# Fitting a minibinder to the NLRX1 LRRCT domain

The LRRCT domain of human NLR family member X1 mixes aromatic and aliphatic side chains with charged ones along its helices. A binder has to cover nonpolar surface without stranding those charges away from water or a partner.

Target sequence: VSEYWSVILSEVQRNLNSWDRARVQRHLELLLRDLEDSRGATLNPWRKAQLLRVEGEVRALLEQL

The starting design, an 88-residue helical minibinder, had no reliable predicted placement on the target and served as the initial baseline.

Starting sequence: MSPEEALEELARILRRYPASDPAKRALMARLLLLMIAPPGVEPSRVDPRSIASGDPEEVKKALRELRPYASERGRRIIDRVIEIIESQ

Modelled complex:
Amino acid sequence: VSEYWSVILSEVQRNLNSWDRARVQRHLELLLRDLEDSRGATLNPWRKAQLLRVEGEVRALLEQL
Amino acid sequence: MSPEEALEELARILRRYPASDPAKRALMARLLLLMIAPPGVEPSRVDPRSIASGDPEEVKKALRELRPYASERGRRIIDRVIEIIESQ
């Protein structure tokens, strides 16, 4: 189950030297919105807390970009 | 921070979470969409939740639906991911 996520990570790392800043920014913004929507839709407090943590990390990346 | 540095840091964030984590699945789905879509193509009408699914059969189905719209590199990535899923 988890093995194909490793393939995706490897492909990101293989292509690190050709990323357009605006495109990366748009995708991180969409990711943040997806995470916020997921948090708003879940009632499970463990998942809410976990999503909040990841959102904070993504938000910090956007601020540094 | 360069876009490359941001993606490296995102990969480090991803490694801290188990594959069953919905946040990791959402992040991986967005990375996959970034990797497979040609530049200038409207973000797909594909629901990222299908790609972010914990069910490998749903992931394969979504990837097959995306394949005709992917770049040449994107199609190779899709084929590799499907092969990995099928070999598990």

Every structure and effect on binding described here was computed, judged from a prediction model's view of the interface rather than measured.

## M28W

M28W, in helix 2, was predicted to bind more tightly and became the baseline. The binder now adopted a defined pose, with Trp28 against target Tyr4, Trp5 and Ile8. The broad, rigid indole may have given this hydrophobic patch a better docking surface than flexible methionine had.

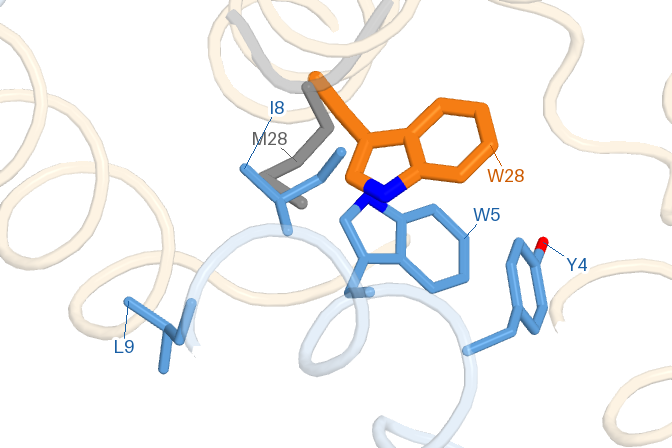
M28W beside target Tyr4, Trp5 and Ile8, with the old side chain gray, the new one orange and target residues blue. These views use one predicted model apiece and draw its polar contacts as dashes; some don't hold up in repeat predictions, and the text doesn't count them.

## E4F

With E4F in helix 1, predicted binding was far weaker. Glu4 had rested against target Leu16 and Trp19, seemingly suitable neighbors for phenylalanine, yet the variant could not be placed reliably. The contacts did not explain why.

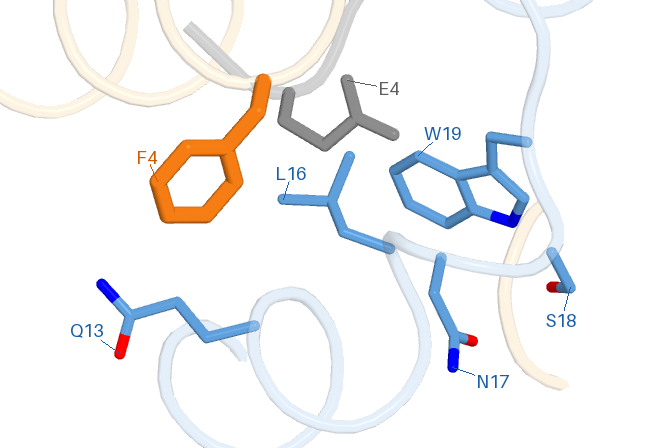
E4F near target Leu16, Asn17 and Trp19.

## I77R

The helix 4 variant I77R was predicted to bind far more weakly. Ile77 had packed against target Glu11, and although arginine offered an opposite charge, the pose became uncertain. Compact nonpolar packing may have mattered more than a possible salt bridge.

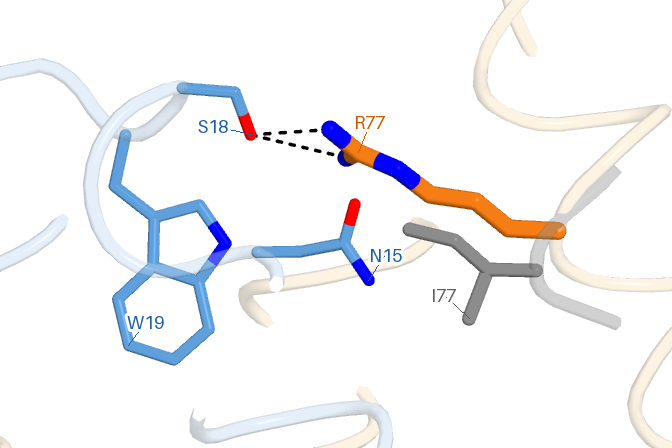
I77R with target Asn15, Ser18 and Trp19, the old binder overlaid on the new pose.

## A37L + I77K

Pairing A37L with I77K weakened predicted binding. Loop residue Ala37 had only grazed target Arg23, while Ile77 had lain against target Glu11. No dependable pose remained, consistent with position 77 disfavoring a long cation, although lysine's effect was not isolated.

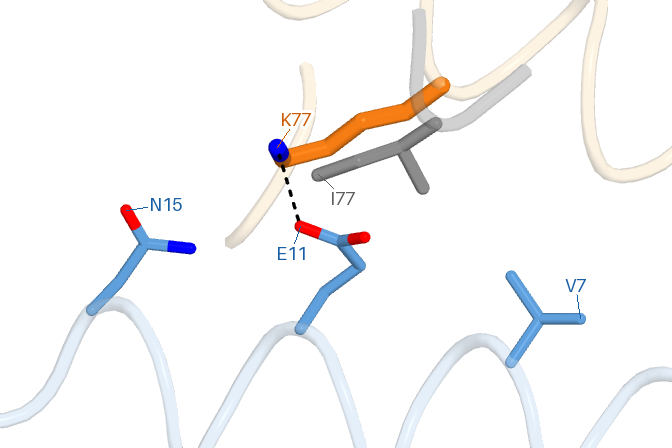
I77K near target Val7, Glu11 and Asn15.

## A23M + Q88K

A23M + Q88K was expected to bind much more weakly. Ala23 in helix 2 had sat against target Val54, and terminal Gln88 had brushed target Glu3 and Tyr4. Methionine may have overfilled a small space, but either mutation could have cost the binder its defined placement.

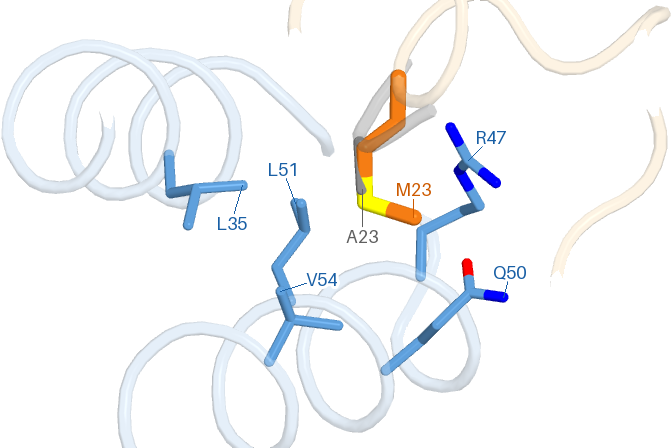
A23M among target Leu35, Gln50, Leu51 and Val54.

## A26L + W28A + R30H + L33E

Together, A26L + W28A + R30H + L33E in helix 2 made predicted binding far weaker. Ala26 and Leu33 had scarcely reached the target, but Trp28 had covered the aromatic patch, and Arg30 had lain across target Leu30 and Leu31 while pairing with Asp34. Losing that salt bridge plausibly contributed to the uncertain pose.

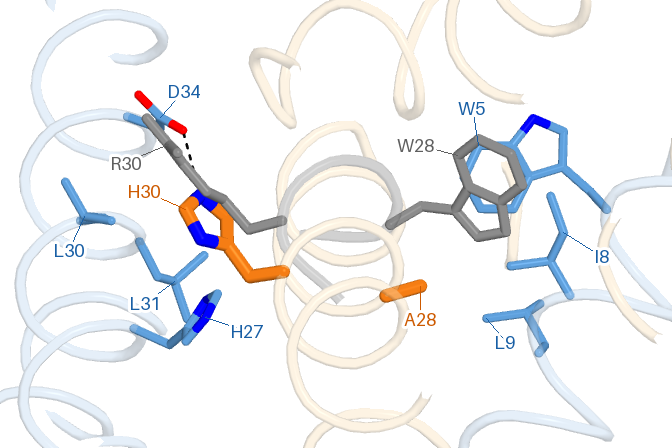
R30H and W28A near target Trp5, Ile8, Leu30, Leu31 and Asp34.

## Q88D

Q88D alone gave far weaker predicted binding. Despite Gln88's marginal contact with target Glu3 and Tyr4, replacing it left the docking unresolved. Repulsion between the new carboxylate and target Glu3 was one plausible cause.

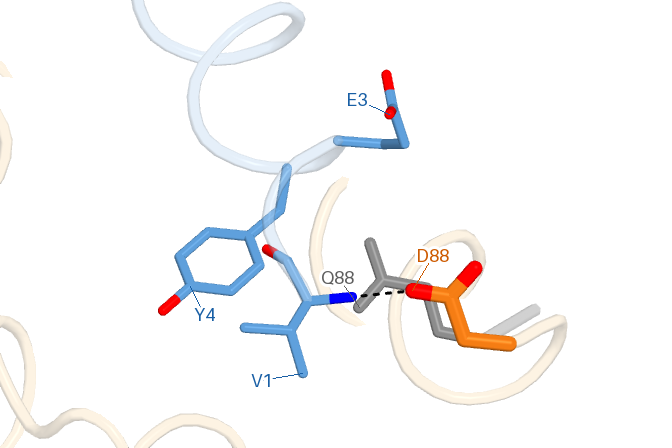
Q88D beside target Val1, Glu3 and Tyr4.

## Y17R + W28A + M35L + D55E

The Y17R + W28A + M35L + D55E variant was predicted to bind more weakly. Besides Trp28, it replaced loop residue Tyr17, which had touched target Val54 and hydrogen-bonded to Glu57, and helix 2's Met35, which had met target Glu11, Val12 and Trp19. Binder Asp55 had no consistent partner. The resulting ill-defined pose could not be traced to one mutation.

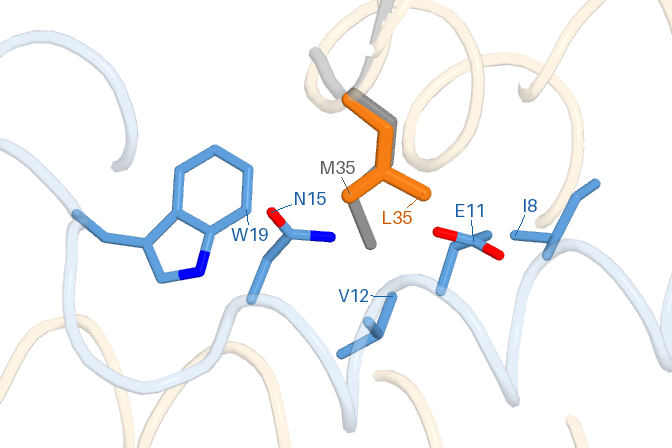
M35L among target Ile8, Glu11, Val12 and Trp19.

## Y17P + K24L + W28I + I85V

For Y17P + K24L + W28I + I85V, predicted binding weakened sharply. Lys24, Trp28 and Ile85 had together covered target Tyr4 and Trp5, and proline could not reproduce Tyr17's hydrogen bond to target Glu57. Disturbing both regions may explain why no reliable placement emerged.

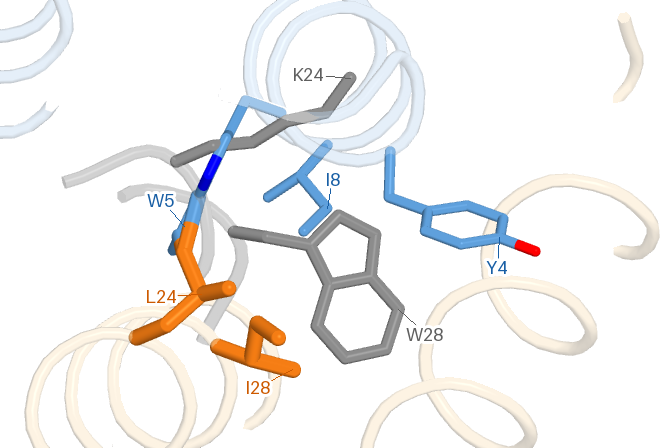
W28I and K24L beside target Tyr4, Trp5 and Ile8.

## E8R + W28A + A37L + P38E

The E8R + W28A + A37L + P38E variant was predicted to bind far more tightly and became the baseline. In helix 1, Arg8 packed against target Leu16, which Glu8 had only skimmed, and Glu4 gained a hydrogen bond to the backbone of target Trp19. Leu37's backbone hydrogen-bonded to target Arg23, while Glu38, like the proline, hardly reached it.

Ala28 retained contact with target Trp5, so the binder's indole was dispensable in this combination. W28A and A37L had each appeared in variants predicted to bind more weakly, suggesting that context mattered; no single mutation could be credited.

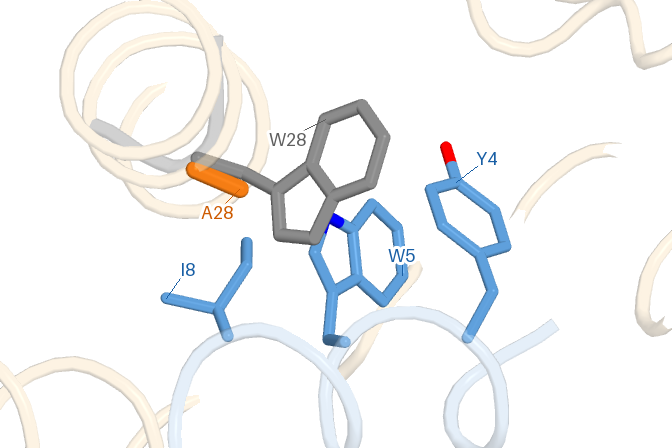
W28A facing target Tyr4, Trp5 and Ile8.

## L34P + L37Y

L34P + L37Y was computed to bind much more weakly. Leu34 had nestled among target Trp19, Arg23, Val24 and His27, near Leu37's backbone bond to Arg23. The pose became unreliable, perhaps because proline removed packing and distorted helix 2, though tyrosine may have contributed.

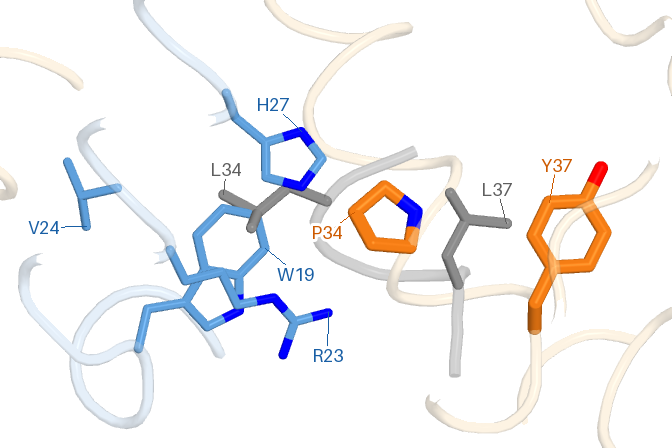
L34P and L37Y near target Trp19, Arg23, Val24 and His27.

## D21S + I84E

With D21S + I84E, predicted binding tightened, and both mutations entered the baseline. Loop residue Ser21 hydrogen-bonded to target Gln50, where aspartate had merely packed. In helix 4, Ile84 had contacted target Glu3 and Tyr4, whereas Glu84 lay against Tyr4 and Val7. Either the hydroxyl's polar fit or the shifted packing could have helped.

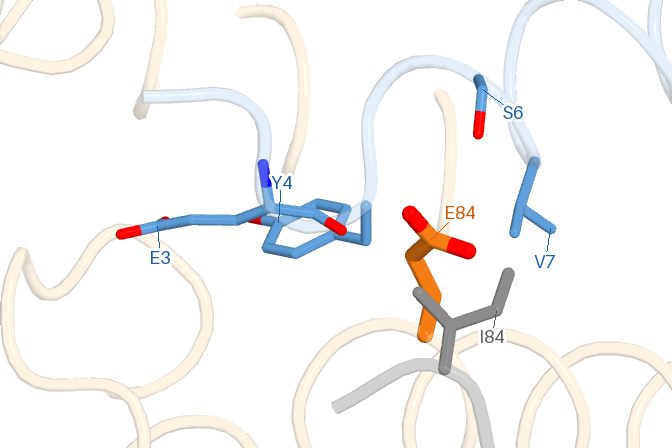
I84E beside target Glu3, Tyr4 and Val7.

## P3A

P3A, early in helix 1, was predicted to bind more weakly. Proline had packed against target Trp19, Arg21 and Val24, which alanine only brushed, and Met1 lost its backbone hydrogen bond to target Arg21. New contacts elsewhere apparently did not compensate for the ring's close fit.

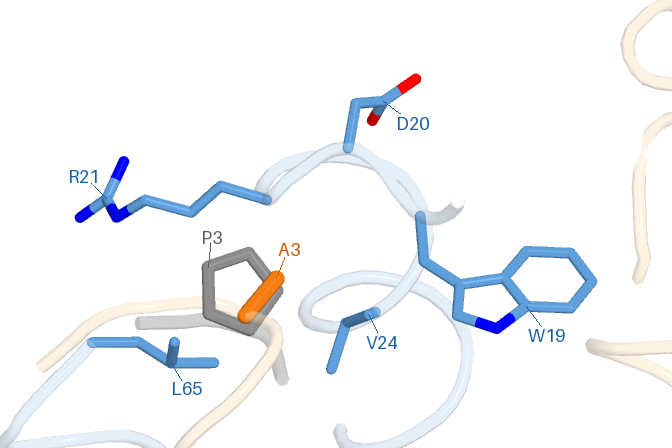
P3A among target Trp19, Arg21 and Val24.

## A28N

Predicted binding weakened with A28N. Ala28 had touched target Tyr4 and Trp5 in this baseline, whereas asparagine met Ile8 instead. Several other contacts rearranged, including loss of Pro22's packing against target Arg47. A polar amide probably suited the hydrophobic patch less well than a methyl group.

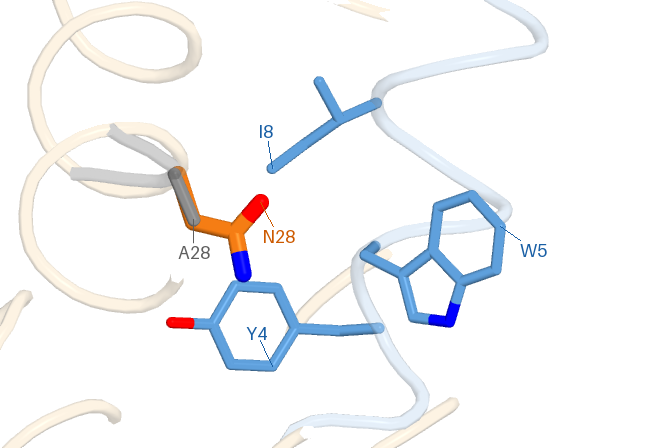
A28N beside target Tyr4, Trp5 and Ile8.

## L7I + L34Y + L37Y + Q88N

L7I + L34Y + L37Y + Q88N was predicted to bind far more weakly. Ile7 and Tyr34 kept their predecessors' packing, and Tyr34 even added hydrogen bonds. However, Tyr37 lost the backbone bond to target Arg23, Asn88 lost glutamine's bond to the backbone of target Glu3, and Glu42's salt bridge with target Arg26 disappeared. The bulky tyrosines may have displaced the adjoining loop.

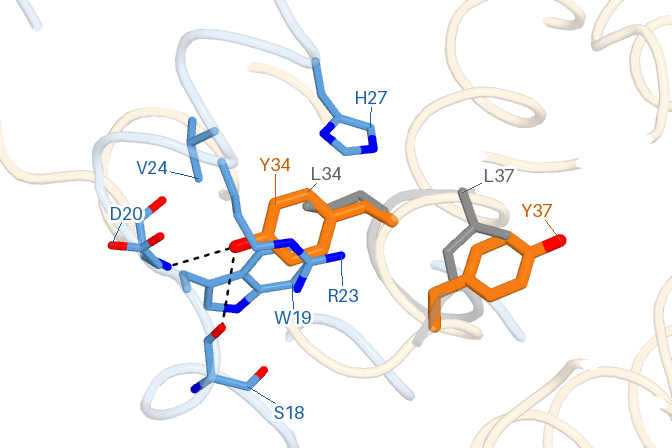
L34Y and L37Y near target Ser18, Trp19, Asp20 and Arg23.

## R30V

On its own, R30V made predicted binding much weaker. Short, neutral valine could not replace arginine's salt bridge to target Asp34, and presumably covered less of target Leu30 and Leu31. As in the variant containing R30H, the binder had no settled pose.

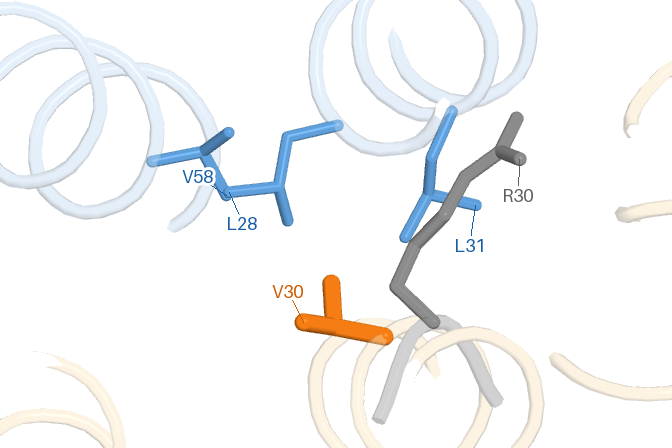
R30V with target Leu28, Leu31 and Val58, the old binder overlaid on the new pose.

## A23S + K24E + L34A + E84I

The A23S + K24E + L34A + E84I variant was expected to bind far more weakly. Ser23 still met target Val54, but Glu24 lost target Trp5, Ala34 lost target Trp19 and Arg23, and Ile84 lost target Tyr4. The pose shifted, possibly because these aromatic contacts loosened together.

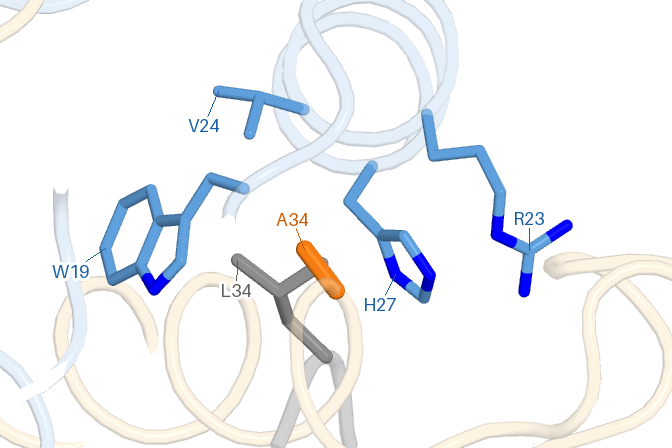
L34A facing target Trp19, Arg23, Val24 and His27.

## The design carrying E8R + D21S + M28A + A37L + P38E + I84E

The best design overall was the baseline established by D21S + I84E. It had a confidently modelled interface and was predicted to bind far more tightly than the start.

Final sequence: MSPEEALRELARILRRYPASSPAKRALAARLLLLMILEPGVEPSRVDPRSIASGDPEEVKKALRELRPYASERGRRIIDRVIEEIESQ

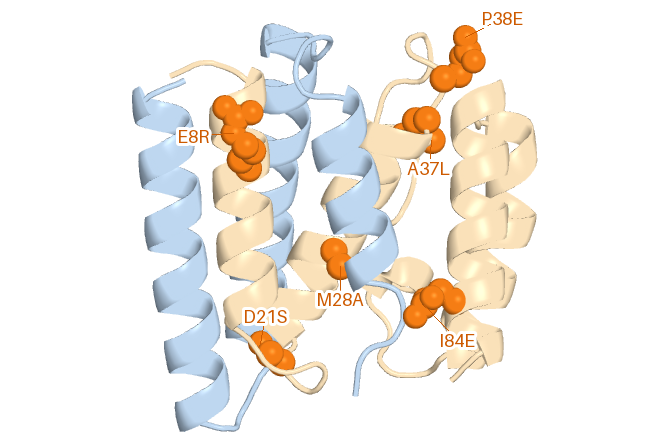
The final complex, with the target pale blue, the binder pale orange and side chains differing from the start as orange spheres.

## What this target wants from a binder

The predictions favored close nonpolar packing on two target patches. Binder Pro3, Leu7, Leu34 and Met35 covered the region around target Trp19 and Val24, while Lys24, Ala28, Leu32 and Ile85 lined target Tyr4, Trp5 and Ile8. Position 28 accepted tryptophan or alanine, depending on context, but disfavored asparagine.

Among polar contacts, the clearest preference was for Arg30, long and charged enough to pair with target Asp34. The favored design also bonded the backbone of loop residues 37–39 to target Arg23, Glu42 to target Arg26, Ser21 to target Gln50, and Gln88 to the backbone of target Glu3.

The predictions argued against shrinking Pro3 or Arg30, and against phenylalanine at 4, arginine at 77 or aspartate at 88. Replacing Leu34 or putting tyrosine at 37 also looked unfavorable, although that evidence came only from combined mutations.